# Side-chain swaps in a nanobody against the methyltransferase RlmB

The binder covers a patch where the end of a helix, neighbouring strands and several loops meet around a tryptophan, with hydrophobic residues, aspartates and accessible backbone groups nearby. This surface belongs to the 23S rRNA (guanosine(2251)-2'-O)-methyltransferase RlmB of a Eubacteriaceae bacterium, and the binder is a 112-residue nanobody.

Target sequence: MEFLHIEGKRAVEEAIKAGAKINYIMLADGLHLGNIVALAKEHRIRTKMVSRTKMDYTSKTKKHQGVIAVLSAFDYSDIDDMLDKAKTNNEKPFLIIADQITDPHNLGAIIRSAECFGAHGLILPKNRSAEVNETVYRSSSGAASRVKIARVTNLTNEISRLKQKGFWIIGADMEGSSLEETDFDLPLALVLGAEGSGISRLVKEKCDFITGIPLKGHVTSLNVSVAAGILFYKISQSRR

Starting nanobody: EVQLVESGGGLVQAGGSLRLSCVASGITLGDGQQAWYRQPPGNERDWVATIIKSNTRYADSVKGRFTVSRDNAKNTLYLQMNSLEPEDTATYYCWDYDHDIWGQGTLVTVSS

Predicted starting complex, target first:
Amino acid sequence: MEFLHIEGKRAVEEAIKAGAKINYIMLADGLHLGNIVALAKEHRIRTKMVSRTKMDYTSKTKKHQGVIAVLSAFDYSDIDDMLDKAKTNNEKPFLIIADQITDPHNLGAIIRSAECFGAHGLILPKNRSAEVNETVYRSSSGAASRVKIARVTNLTNEISRLKQKGFWIIGADMEGSSLEETDFDLPLALVLGAEGSGISRLVKEKCDFITGIPLKGHVTSLNVSVAAGILFYKISQSRR
Amino acid sequence: EVQLVESGGGLVQAGGSLRLSCVASGITLGDGQQAWYRQPPGNERDWVATIIKSNTRYADSVKGRFTVSRDNAKNTLYLQMNSLEPEDTATYYCWDYDHDIWGQGTLVTVSS
Repeated sequence: MEFLHIEGKRAVEEAIKAGAKINYIMLADGLHLGNIVALAKEHRIRTKMVSRTKMDYTSKTKKHQGVIAVLSAFDYSDIDDMLDKAKTNNEKPFLIIADQITDPHNLGAIIRSAECFGAHGLILPKNRSAEVNETVYRSSSGAASRVKIARVTNLTNEISRLKQKGFWIIGADMEGSSLEETDFDLPLALVLGAEGSGISRLVKEKCDFITGIPLKGHVTSLNVSVAAGILFYKISQSRR
Repeated sequence: EVQLVESGGGLVQAGGSLRLSCVASGITLGDGQQAWYRQPPGNERDWVATIIKSNTRYADSVKGRFTVSRDNAKNTLYLQMNSLEPEDTATYYCWDYDHDIWGQGTLVTVSS
């Protein structure tokens, strides 16, 4: 069993406030960490004081700032939790499907943008995807504690279930229609694919529409996390 | 009273056509989301087609043969069914997503 570490003062503070299931928090001797100690006590989270040397040895990021939260595993959500969030907020659902996003830095950035633009959740396949690990958590600036994230065995089956629930599936691909011409004001799942290969064939066949970002330059594609940010902004604008 | 009432079902030979209607009362279909479902004899209810605003989509089994449309002046949803096959035999239901309301169904029988 692999343990998840959340490292750094701000990331750990955000994780505590968001209700992450933390087993315990390691604190370095000789540092003033009163805010974290107070938050941990308020949320009934164990703390352990450790030497700086042990903390440096234990650290996976080497940027711990004297604070490491230890979790057994990331607490993945059910898709129904995402639908409930949309209903509670009186909003049309907005979900993201990450097809073959294997770079944890890209996944973390996508999660961060999803939180910023009010997505109700993110769906990952169990295989051929980055897991929500320490790198993803750090790259999301702790947003992984606030965004509902589900793992599913088969994306095409889940897409079929979403369609039965009234969702419309829009795939992001550079060969798609301009995002300016795409109607995003629907119960929506946006599919993001791998850089280079894009959305997998079987998943792309299940998309109702394909949308793209018009580019003027000679470079023919954007980094997937940058493309996601642009699309999420456009989606949030169309739903106000 | 809010209801959806389907009509236009019947017996038709393979290769034939039918147009189903679903008249709404007590609600306005408008730019909302509506769908057609069907339940073959002895089987579960299957999705057929969906419309929201001007967007439409279809189950693979009916793509190219069926067309969903809406006439807002008549507050009516339609399903145009062409090139009918015996496998299309089912009770057809309309559904309004926003109000979670189903019609009573209309039976379509396609003979070989």

All structures and outcomes here are computed predictions, plausible but untested by experiment. Residues are numbered sequentially along each chain, not by an antibody scheme. Each variant carries one swap in the binder and is compared with the parent, the best design up to that point.

## 1. Ile52→Leu

The binder is altered by Ile52→Leu in CDR2, and its predicted grip on the target tightens. Both side chains rest against target Trp168 and Leu186, so leucine may simply fit this hydrophobic spot better by branching farther from the backbone. Elsewhere, binder Tyr37 gains a hydrogen bond to the backbone of target Gln164, and binder Thr50 leaves Trp168. Binder Lys53 is no longer near the like charge of target Lys92, although binder Arg57 now approaches that of target Lys163. Leu52 is carried forward.

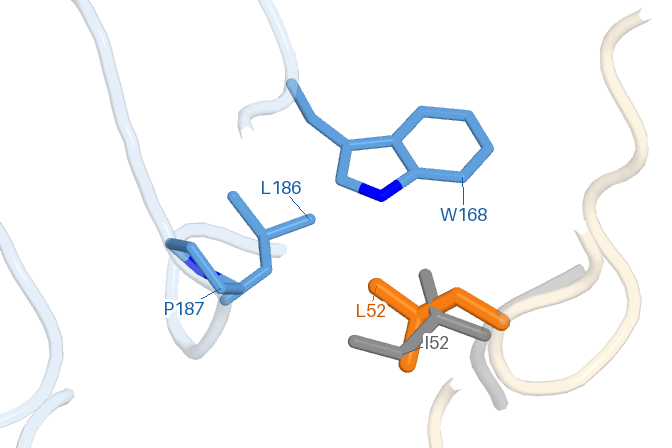
Ile52→Leu beside target Trp168, Leu186 and Pro187, with the old side chain gray, the new one orange and target residues blue. Dashes in these pictures mark polar contacts in a single prediction; only those that persist from model to model count as bonds in the text.

## 2. Trp95→Asp

If the binder acquires Trp95→Asp in CDR3, the complex is expected to be less stable. The tryptophan only grazes target Lys165 and Gly166, and aspartate makes no lasting contact. Binder Tyr97 shifts from target Pro187 to Lys165, and binder Lys53 again nears target Lys92. The large ring may therefore act indirectly, by supporting its neighbours. Trp95 stays.

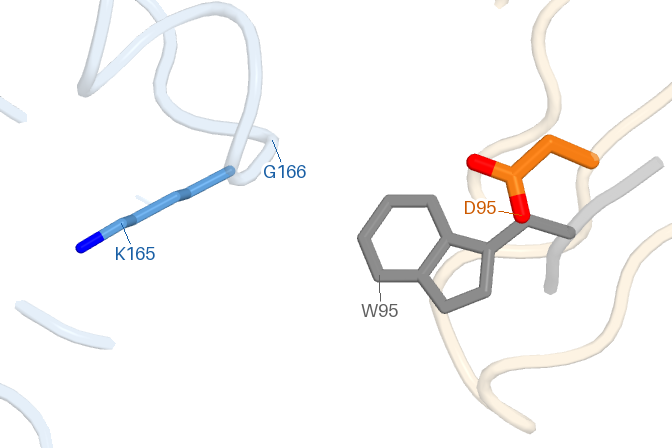
Trp95→Asp with target Lys165 and Gly166.

## 3. Arg57→Tyr

Arg57→Tyr in CDR2 appears to impair predicted binding severely. In the parent, arginine forms a salt bridge with target Asp208, hydrogen-bonds to the backbone of Lys163 and Phe167, and lies against Trp168. The variant cannot be placed reliably on the target, so its contacts are unknown. Tyrosine has neither the charge nor the multiple hydrogen-bond donors of arginine, which probably explains the loss.

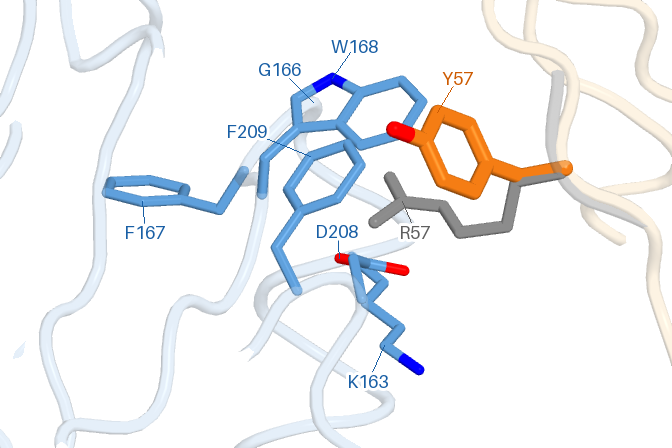
Arg57→Tyr, laid onto the parent's pose, near target Lys163, Phe167, Trp168 and Asp208.

## 4. Tyr97→Val

Against the parent, the Tyr97→Val variant is predicted to be the weaker binder. This CDR3 tyrosine covers target Gly166 and Pro187, loop residues that offer a ring a surface to lie on. Valine keeps only a marginal contact with Gly166 and seems too short to span the two.

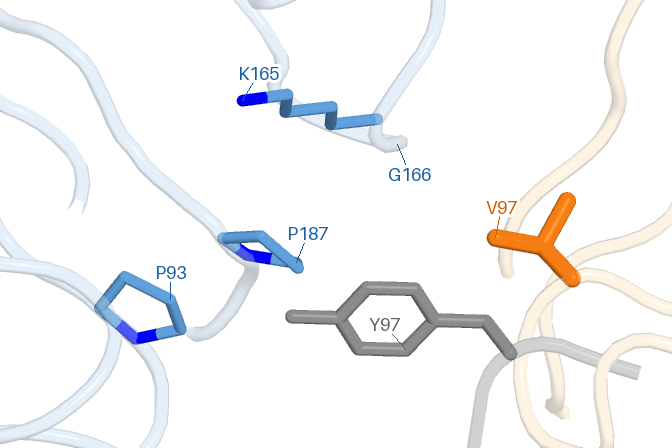
Tyr97→Val among target Pro93, Lys165, Gly166 and Pro187.

## 5. Leu52→Val

Put simply, Leu52→Val makes the modelled binder stick much less tightly. Valine still meets target Trp168 and Leu186, and binder Thr50 regains its contact with Trp168, so the contacts alone do not explain so large a drop. Like the original isoleucine, valine branches next to the backbone, and it is also smaller. The site plausibly prefers the shape and reach of leucine, which is retained.

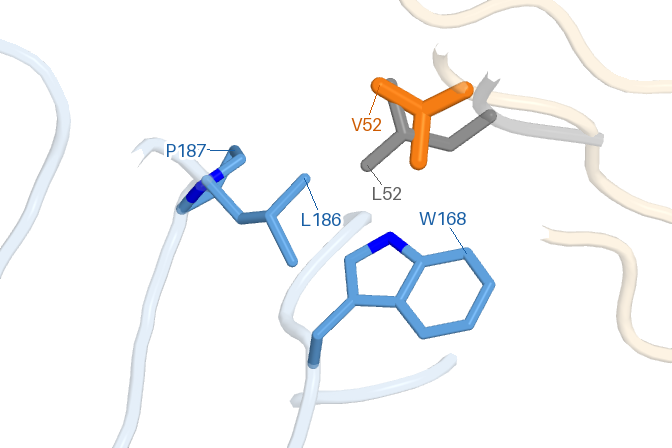
Leu52→Val facing target Trp168, Leu186 and Pro187.

## 6. Arg57→Trp

The binder is altered by Arg57→Trp, and its computed grip loosens greatly. No dependable binding arrangement emerges for this variant. Tryptophan offers ample surface, but it cannot replace the salt bridge to target Asp208, and its rigid ring may fit poorly where the flexible arginine reaches the target backbone.

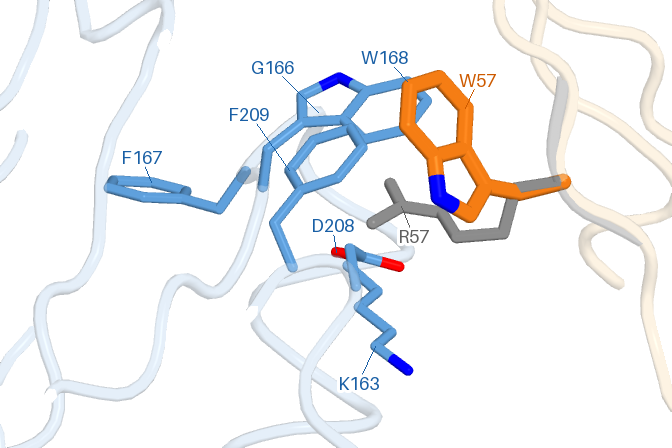
Arg57→Trp, superimposed on the parent's pose, with target Lys163, Phe167, Trp168 and Asp208.

## 7. Lys53→Ile

With Lys53→Ile in CDR2, the complex is expected to be far less stable. The parent's lysine engages an acidic target loop through a salt bridge to Asp183 and a hydrogen bond to the backbone of Asp185. The variant's position on the target is uncertain, but an isoleucine side chain can form neither interaction, a likely cause of the decline.

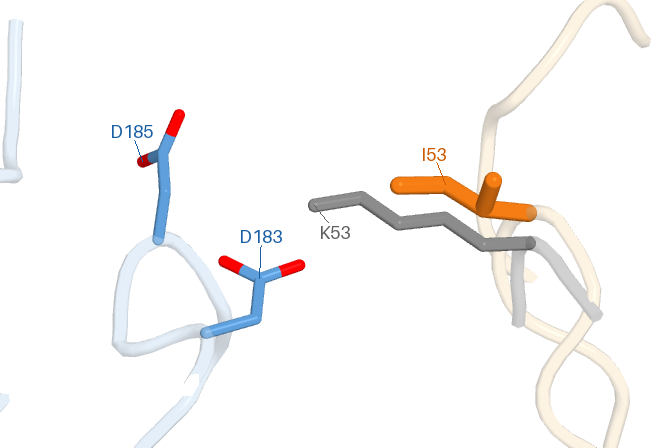
Lys53→Ile next to target Asp183 and Asp185.

## 8. Lys53→Ser

Lys53→Ser appears to weaken modelled binding sharply. Serine loses the links to target Asp183 and Asp185 and finds no consistent partner, while binder Thr50 returns to target Trp168. Since a small polar residue and a hydrophobic one both fare badly, the position probably depends on lysine's length and positive charge. The parent keeps Lys53.

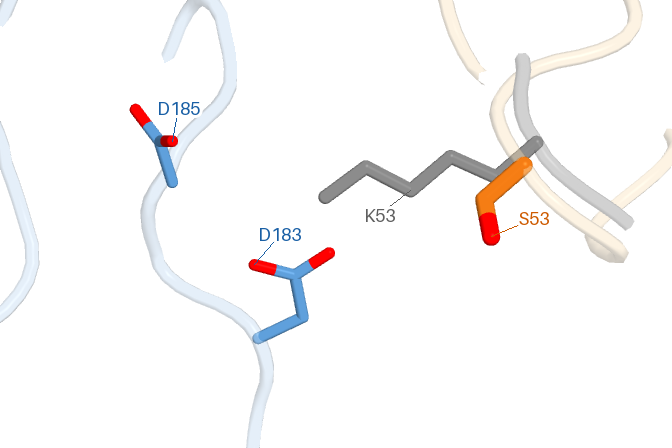
Lys53→Ser opposite target Asp183 and Asp185.

## 9. Gln33→Ile

Compared with the parent, the Gln33→Ile variant is predicted to be a much weaker binder. This CDR1 glutamine sits against target Gly166 and hydrogen-bonds both to its backbone and to Trp168. With isoleucine, the model yields no trustworthy placement. The amide's hydrogen bonds may help fix the binder over the centre of the patch, a role that a hydrocarbon side chain cannot fill.

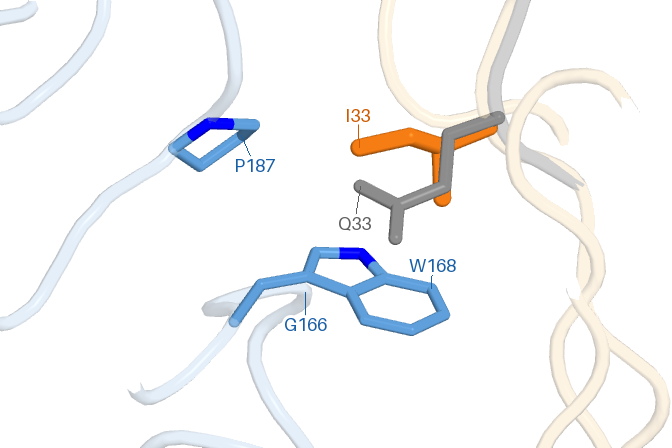
Gln33→Ile, laid onto the parent's pose, with target Gly166, Trp168 and Pro187.

## 10. Arg57→Ile

Arg57→Ile makes the binder hold the target less tightly in the prediction. Isoleucine still touches target Trp168 and Asp208, but the salt bridge and backbone hydrogen bonds disappear. The wider interface also adjusts: binder Trp47 gains contacts with target Lys163 and Gln164, binder Gln33 and Tyr97 no longer nestle against target Gly166, and binder Lys53 loses its hydrogen bond to target Asp185. The penalty is milder than with either aromatic residue, perhaps because isoleucine is easier to accommodate. Arg57 remains.

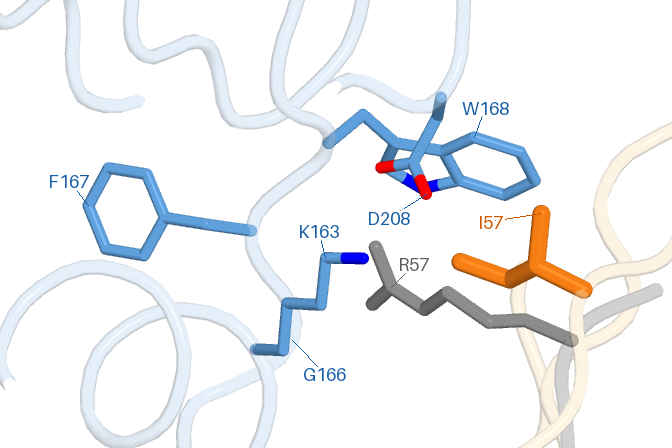
Arg57→Ile with target Lys163, Gly166, Phe167, Trp168 and Asp208.

## 11. Tyr97→Gln

The binder receives Tyr97→Gln, and its predicted grip loosens. Glutamine hydrogen-bonds to the backbone of target Lys165 but gives up the ring's contacts with Gly166 and Pro187. Binder Tyr37 also loses its bond to target Gln164, and binder Lys53 comes near target Lys92. Together with the valine result, this suggests that broad ring contact is worth more here than the new hydrogen bond. Tyr97 is kept.

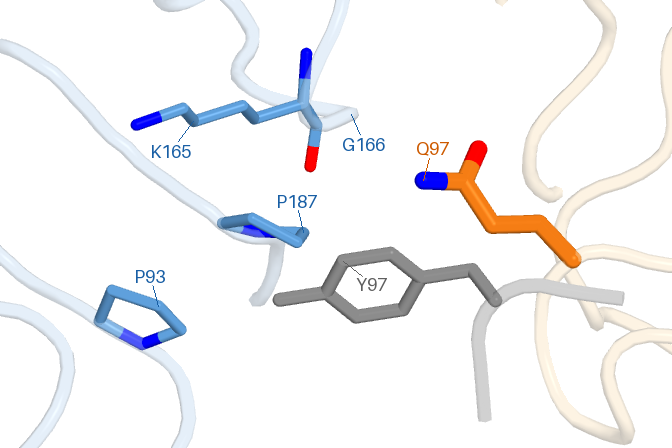
Tyr97→Gln near target Pro93, Lys165, Gly166 and Pro187.

## 12. Thr56→Ser

If the binder acquires Thr56→Ser in CDR2, the complex is expected to be about as stable as before. Either residue only brushes target Trp168, so threonine's extra methyl group seems to contribute little. The swap is not carried forward.

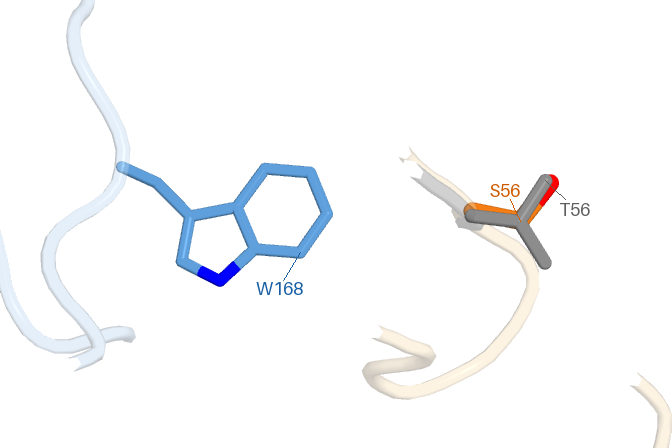
Thr56→Ser beside target Trp168.

## 13. Asn55→Tyr

Asn55→Tyr in CDR2 appears to improve predicted binding. Asparagine already contacts target Trp168 and Phe209. Tyrosine preserves both contacts and extends to Asp183, which it touches and hydrogen-bonds. Its ring probably suits the two aromatic target residues, while its hydroxyl suits the acidic edge of the patch. This variant becomes the parent.

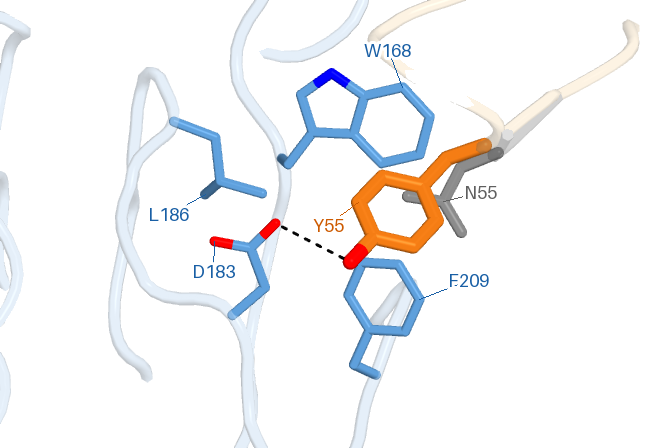
Asn55→Tyr among target Trp168, Asp183, Leu186 and Phe209.

## 14. Tyr55→Gly

Against the new parent, the Tyr55→Gly variant is predicted to be by far the weaker binder. Glycine removes the side chain that joins target Trp168, Phe209 and Asp183, and the binding geometry becomes uncertain. Lost contact surface is a likely cause, and a more flexible CDR2 may add to it. Tyr55 stays.

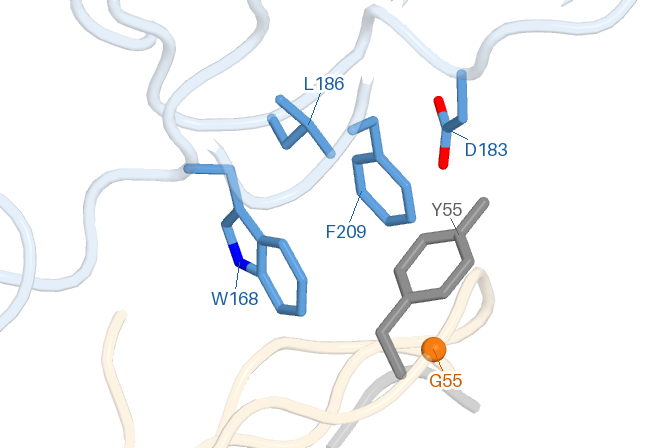
Tyr55→Gly with target Trp168, Asp183, Leu186 and Phe209.

## The final design and what the target prefers

The best design combines Ile52→Leu and Asn55→Tyr. It is predicted to bind far better than the starting nanobody, and its interface is modelled with confidence.

Final nanobody: EVQLVESGGGLVQAGGSLRLSCVASGITLGDGQQAWYRQPPGNERDWVATILKSYTRYADSVKGRFTVSRDNAKNTLYLQMNSLEPEDTATYYCWDYDHDIWGQGTLVTVSS

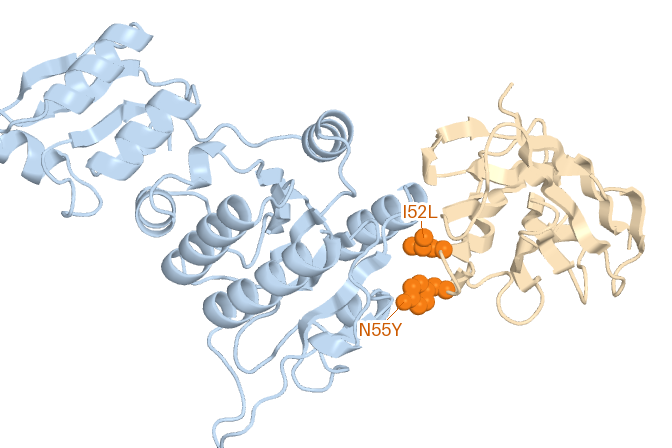
The whole final complex, with the target pale blue, the binder pale orange and the changed side chains, Leu52 and Tyr55, as orange spheres.

The predictions favor a binder that surrounds target Trp168 with well-fitted side chains and anchors them with polar contacts. Leucine at binder position 52 covers Trp168 and Leu186, while tyrosine at 55 links Trp168 and Phe209 to Asp183. Long, positive side chains are preferred opposite the target's aspartates, with Lys53 facing Asp183 and Arg57 facing Asp208, and both also bond to the target backbone. Binder Gln33 supplies an amide for Gly166 and Trp168, and Tyr97 a ring for Gly166 and Pro187. Framework Tyr37 and Trp47 contact target Gln164, although no variant tests them.

The predictions disfavor uncharged replacements at 53 and 57, including aromatic rings at 57, as well as isoleucine at 33, valine at 52, glycine at 55 and smaller, non-aromatic residues at 97. Sparse contact does not guarantee that a position is free to change: Thr56 tolerates serine, but replacing Trp95 with aspartate weakens predicted binding.